Q: The target is a bacterial DUF4256 domain-containing protein, with this sequence: MPHRKSLCYDEEARLKRKKNPPTGGVVTAAKKLGAHLLDEEDYLLLQSVGDFDLKCSCLLATPAGVRKLGGAVFGDKRFGRAFIYHNTADCYYASRGYRLKVEIN

The starting minibinder is: MRRLLRVESASAPPPDRRRAARRIRLARRAARRLFRRLARLHPDEPKEAILFVVFRSSDDGDGGRFRFYLLVR

The two are predicted to dock like this:
Amino acid sequence: MPHRKSLCYDEEARLKRKKNPPTGGVVTAAKKLGAHLLDEEDYLLLQSVGDFDLKCSCLLATPAGVRKLGGAVFGDKRFGRAFIYHNTADCYYASRGYRLKVEIN
Amino acid sequence: MRRLLRVESASAPPPDRRRAARRIRLARRAARRLFRRLARLHPDEPKEAILFVVFRSSDDGDGGRFRFYLLVR
Repeated sequence: MPHRKSLCYDEEARLKRKKNPPTGGVVTAAKKLGAHLLDEEDYLLLQSVGDFDLKCSCLLATPAGVRKLGGAVFGDKRFGRAFIYHNTADCYYASRGYRLKVEIN
Repeated sequence: MRRLLRVESASAPPPDRRRAARRIRLARRAARRLFRRLARLHPDEPKEAILFVVFRSSDDGDGGRFRFYLLVR
């Protein structure tokens, strides 16, 4: 996917970066694809049935309380175990960055 | 009952966001057909489904390639 490079959490965080600004935010990217970011529960469920993000990490739908304080949540899998981490919302990741879900009705 | 089903994956990475969105819509349609089939086979079970859209990263060898997993619970 050509738009996976240099993505931070959302547009607000992107606009705050002066040096090496990311190309976009994962919230907007998900919306434009017609899908939703995984939250922590979704991510742990996905990691329970497979092995993902073994070399990089995945930005997750971040709870409003965490985002209001300037943060964003992400996860990965190392040593056979899924981990949930945090960083500032303007932090970005090359080469991957997010995973999506679509509800089926 | 929890079931994880792989839905038909794309053979190559999409060249742009518009084609990526179309591919996701096609996978949703295929996943919905499969979900409805399962629902008909098990009419008395609670049925919820989530389609995971899994991007292949560069560390997975095929960067940008979509895989689709349908989780039925």

A: Every structure and outcome here comes from computational prediction, not measurement.

Q: Do P15→A, I24→V and L70→P help or hurt?

A: They hurt predicted binding badly, leaving no reliable complex. Binder I24 originally rests against target L33, and L70 grazes target I104. Proline removes a backbone hydrogen-bond donor and may disrupt the binder's third strand, though no single change is isolated.

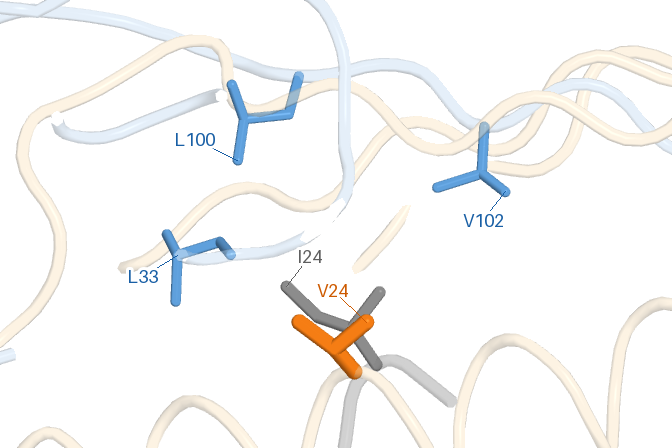
Binder I24→V, laid onto the earlier pose near target L33, L100 and V102, with the old side chain gray, the new one orange and target residues blue. Only one of the repeated predictions is pictured each time, with dashes for its possible hydrogen bonds; a bond that most other predictions lack is treated as absent in the text.

Q: Are A20→S, I24→V, A49→G and G64→I likely to reinforce the interaction?

A: No, they likely undermine it severely. Binder A49 pairs its backbone with target I104, while A20 and I24 lie near target L33. The variant has no dependable pose, so the contacts cannot say which change matters.

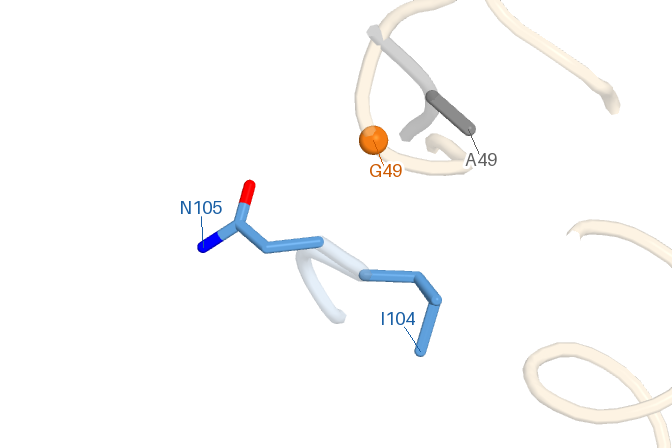
Binder A49→G beside target I104 and N105.

Q: Is the variant with R2→S, R32→S, F35→I and S57→N an improvement?

A: No, it's a predicted step backward. Binder N57 gains a hydrogen bond to target D53, and I35 still meets target I104. But the short serines lose the contact of binder R2 with target L45 and most of that of R32 with target I104, which may outweigh the gain.

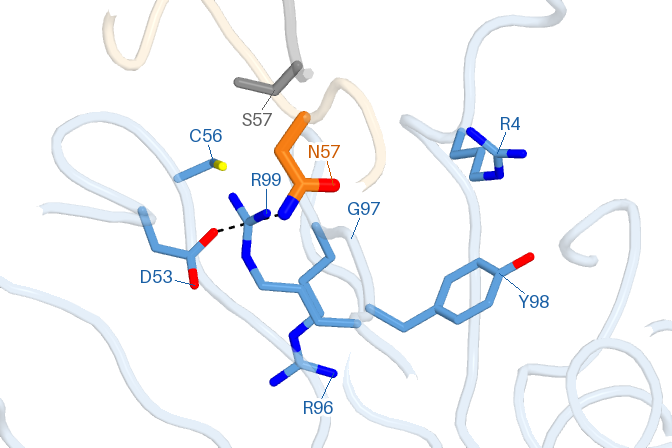
Binder S57→N among target R4, D53, R96 and R99.

Q: With A21→Q, A49→F, D60→A and L71→V, does binding drop?

A: Yes, it drops steeply in the prediction, with no credible pose. Binder A21, A49 and L71 normally touch target L33, I104 and L45, respectively. Enlarging the two alanines might crowd the interface, while valine might fall short of target L45.

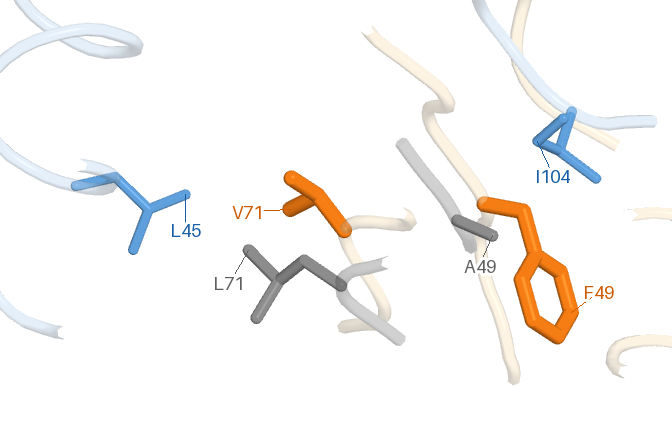
Binder L71→V and A49→F, laid onto the earlier pose beside target L45 and I104.

Q: I only want variants that improve binding. Do G64→F, F66→I and R73→L qualify?

A: They don't; predicted binding goes far down, and the binder docks differently. Position 73 moves from brushing target L45 to brushing target R4 and C56, while binder I66 grazes target V102 to I104. The original residues barely engage the target, so their contacts don't explain the loss.

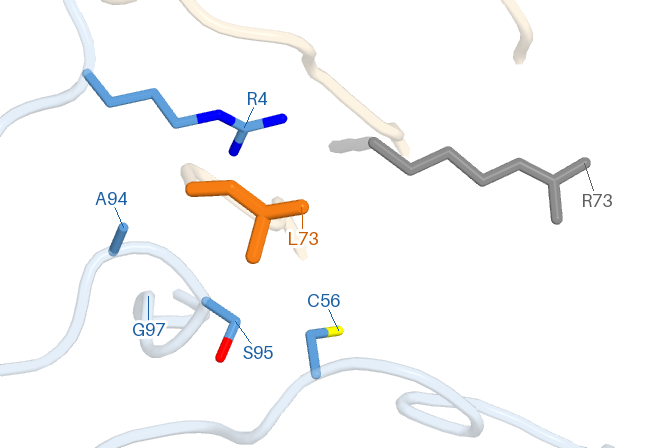
Binder R73→L near target R4, C56 and S95, with the old binder laid onto the new pose.

Q: Is the combination of L4→A, L51→F, F55→I and R56→Y neutral?

A: No, it's predicted to be detrimental. Binder A4 and F51 keep their predecessors' partners. However, position 55 loses its backbone hydrogen bond to target R99, and binder V54 loses target F52. A looser fit along the binder's second strand may be responsible.

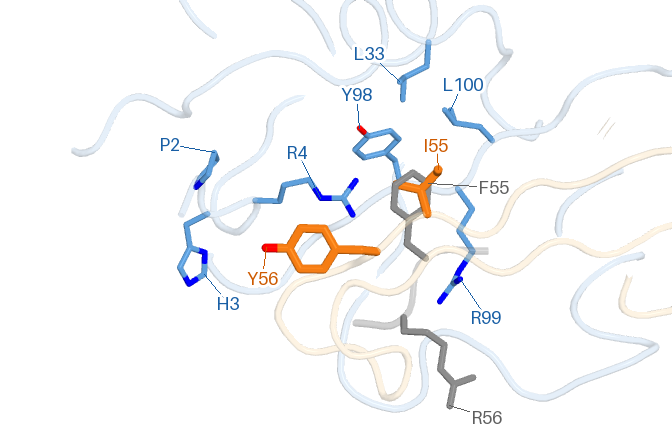
Binder F55→I and R56→Y near target R4, Y98, R99 and L100.

Q: Do P15→A, L71→H and R73→E help or hurt?

A: They hurt greatly in the prediction, and no trustworthy complex forms. Binder L71 lies against target L45, which R73 also skims. Polar histidine and charged glutamate may suit that oily surface poorly, although P15→A, with no steady contact to lose, could also contribute.

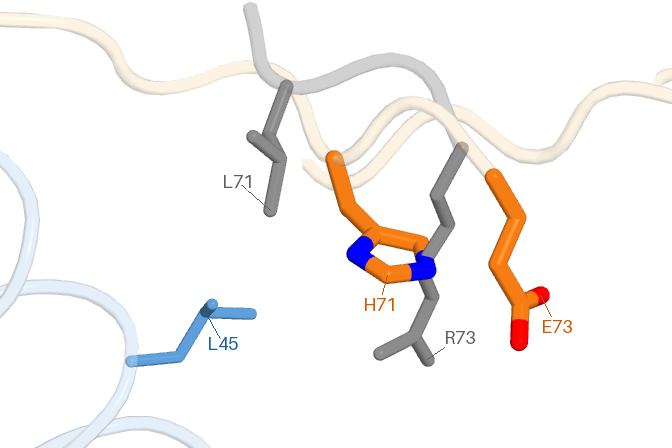
Binder L71→H and R73→E, laid onto the earlier pose beside target L45.

Q: Are V53→I, V54→F and R56→D likely to strengthen the interaction?

A: Yes, likely strengthened, and this becomes the working design. Binder I53 keeps its backbone pairing with target L100 and also reaches target V102. Binder F54 adds target R99 to its contacts with target L46 and F52. Where binder R56 only grazed target R4, D56 forms a salt bridge with target R99.

The pose shifts: binder F55 gains a backbone bond to target Y98, though its contact with target L100 goes, as does that of binder A21 with target L33. Fuller packing, complementary charge and longer strand pairing plausibly share the credit.

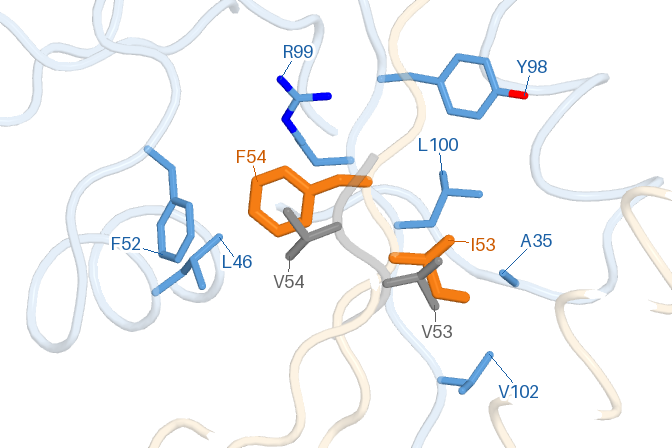
Binder V53→I and V54→F among target L46, F52, R99, L100 and V102.

Q: Do L4→M, I24→V, A31→R and F55→R improve on that working design?

A: No, they're a large predicted step backward, without a reliable pose. Binder A31 sits against target I104, and F55 against target Y98. Arginines bring long, charged chains to both nonpolar contacts, and R55 might also be repelled by target R99.

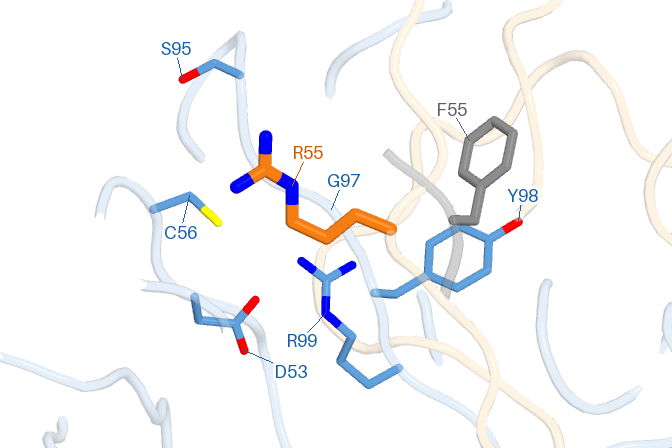
Binder F55→R, laid onto the earlier pose near target D53, Y98 and R99.

Q: Judge E8→A, I24→V and D60→A: does binding drop?

A: No, predicted binding holds about steady, and the working design stays. Neither loop position contacts the target consistently, and binder V24 still reaches target L33, although binder L51 and I53 lose touch with target V102. So I24→V is tolerable here, and probably doesn't explain the earlier collapses alone.

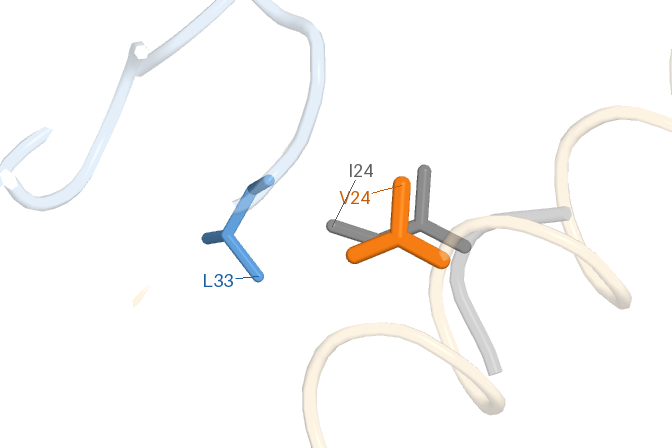
Binder I24→V beside target L33.

Q: Do R2→K, R17→E and A49→G qualify as a gain?

A: They qualify; predicted binding goes up, and all three carry forward. Binder R17 sat near the like charge of target K32, whereas E17 forms a salt bridge with it, an appealing explanation. Binder K2 also settles against target L45 and V49, where R2 had no steady contact by this stage. Binder G49 gives up side-chain packing but keeps its backbone bond to target I104, which binder L70 now touches.

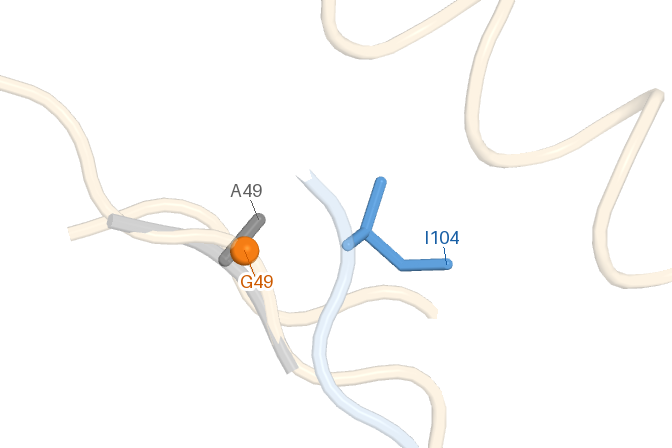
Binder A49→G beside target I104.

Q: Are R28→P, A31→K, L51→I and F54→I neutral together?

A: No, they're strongly detrimental in the prediction. Binder positions 28 and 51 stop packing against target V102, position 31 leaves target I104, and position 54 loses target L46. The salt bridge to target K32 also goes. Proline may distort the binder's helix, compounding the thinner hydrophobic contact.

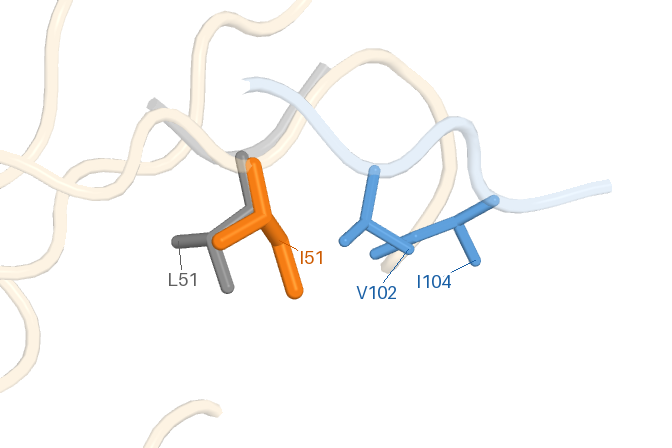
Binder L51→I beside target V102 and I104.

Q: Do A31→V, D59→T and L71→M help or hurt?

A: They hurt predicted binding. Binder V31 still touches target I104, and T59 meets target K55 instead of grazing target R4. But the pose shifts, binder M71 and K2 lose target V49, and binder R32 and F35 lose target N105. Those losses may outweigh the new contacts elsewhere.

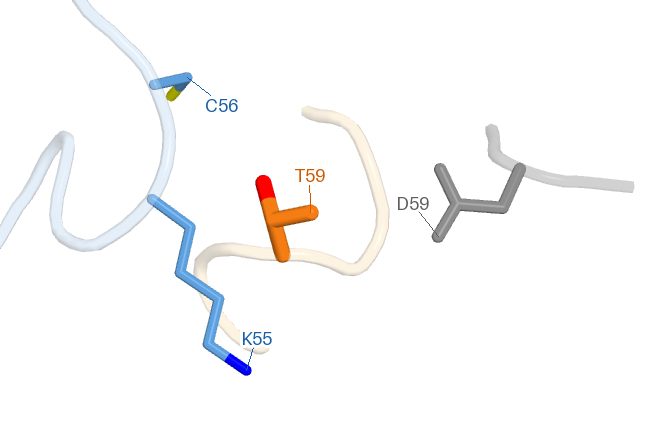
Binder D59→T near target K55 and C56, with the old binder laid onto the new pose.

Q: Is the interaction likely to be reinforced by A20→G, I50→D and F54→R?

A: No, it's likely much weakened. Binder D50 still touches target K101 but sits near negatively charged target E103. Binder R54 abandons target L46 and F52 and puts a positive charge beside target R99. Both suggest repulsion, and the shifted pose also loses the salt bridge to target K32.

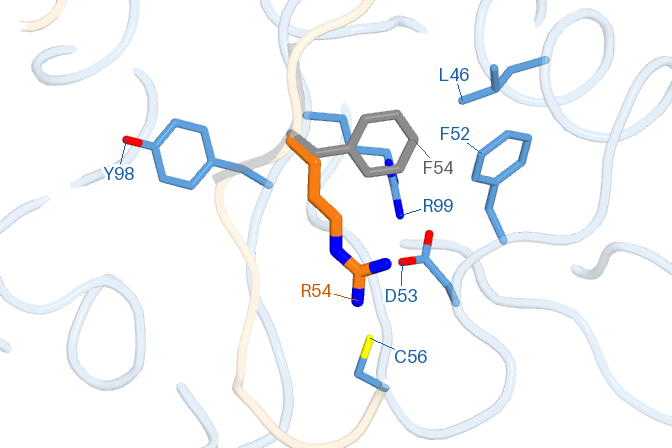
Binder F54→R among target L46, F52, D53 and R99.

Q: Is the variant with F55→V, S57→P, D60→A and D62→G an improvement?

A: Yes, a predicted improvement, and it becomes the working design. Binder V55 retains the contacts with target Y98 and R99, so an aromatic ring seems unnecessary there. Binder P57 trades serine's hydrogen bond to target R96 for packing against target R4, S95 and R96, and binder F66 now reaches target L33. That added packing may drive the gain, since binder positions 60 and 62 make no steady contact before or after.

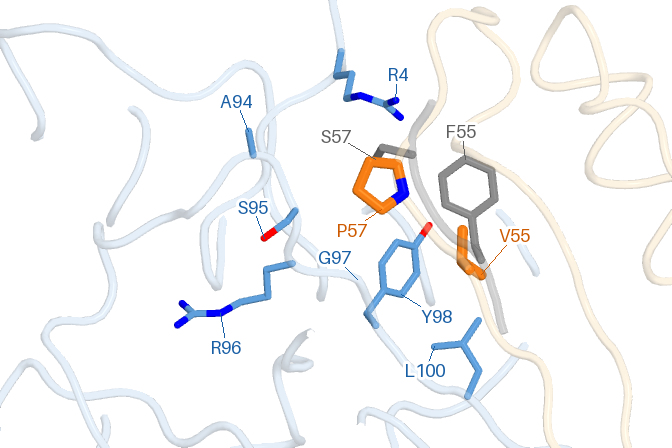
Binder F55→V and S57→P near target R4, S95, R96 and Y98.

Q: With F35→L, L51→D and I53→Q, does binding drop?

A: Yes, predicted binding drops sharply, with no dependable complex. Binder L51 and I53 pair with target V102 and L100 and cover them with hydrophobic side chains, while binder F35 meets target I104 and N105. Burying aspartate and glutamine there probably costs hydration without offering polar partners.

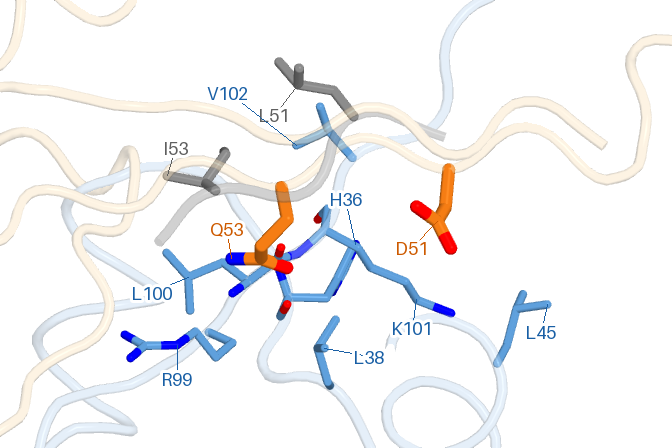
Binder I53→Q and L51→D, laid onto the earlier pose near target L100, K101 and V102.

Q: Which design comes out best?

A: The working design that gained F55→V, S57→P, D60→A and D62→G, with predicted binding far better than the start's: MKRLLRVESASAPPPDERRAARRIRLARRAARRLFRRLARLHPDEPKEGILFIFVDPSDAGGGGRFRFYLLVR

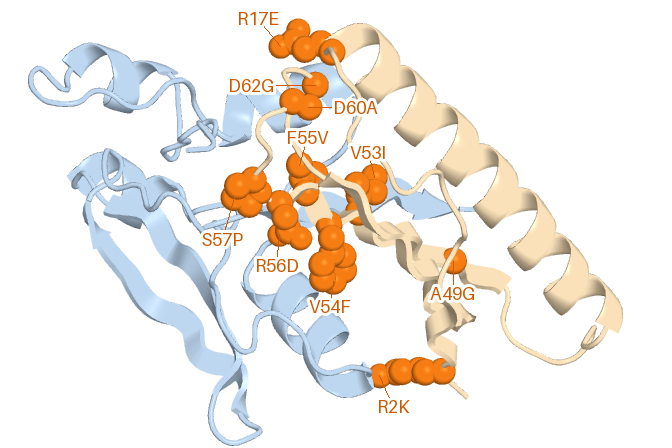
The final complex, with the target pale blue, the binder pale orange and side chains that differ from the start as orange spheres.

Q: What does this target want from a binder?

A: The predictions favor a strand whose backbone pairs with target Y98, L100, V102 and I104, through binder positions 55, 53, 51 and 49. They favor hydrophobic side chains along it: leucine at 51, isoleucine at 53, valine at 55, and phenylalanines at 52 and 54, which between them cover target L38, L46 and F52. Position 49 does well with glycine or alanine.

Around that strand, binder L4 and L71 cover target V49, while helix residues R28, A31, R32 and F35 cover target V102 and I104. Acidic residues at binder 17 and 56 complement target K32 and R99, and proline at 57 fits against the target loop at S95 and R96.

The predictions disfavor polar or charged replacements at binder 51, 53, 54, 55 and 71, aspartate near target E103, bulk at 31 or 49, and proline within the helix or third strand. Since the changes come in groups, these single-position preferences remain inferences.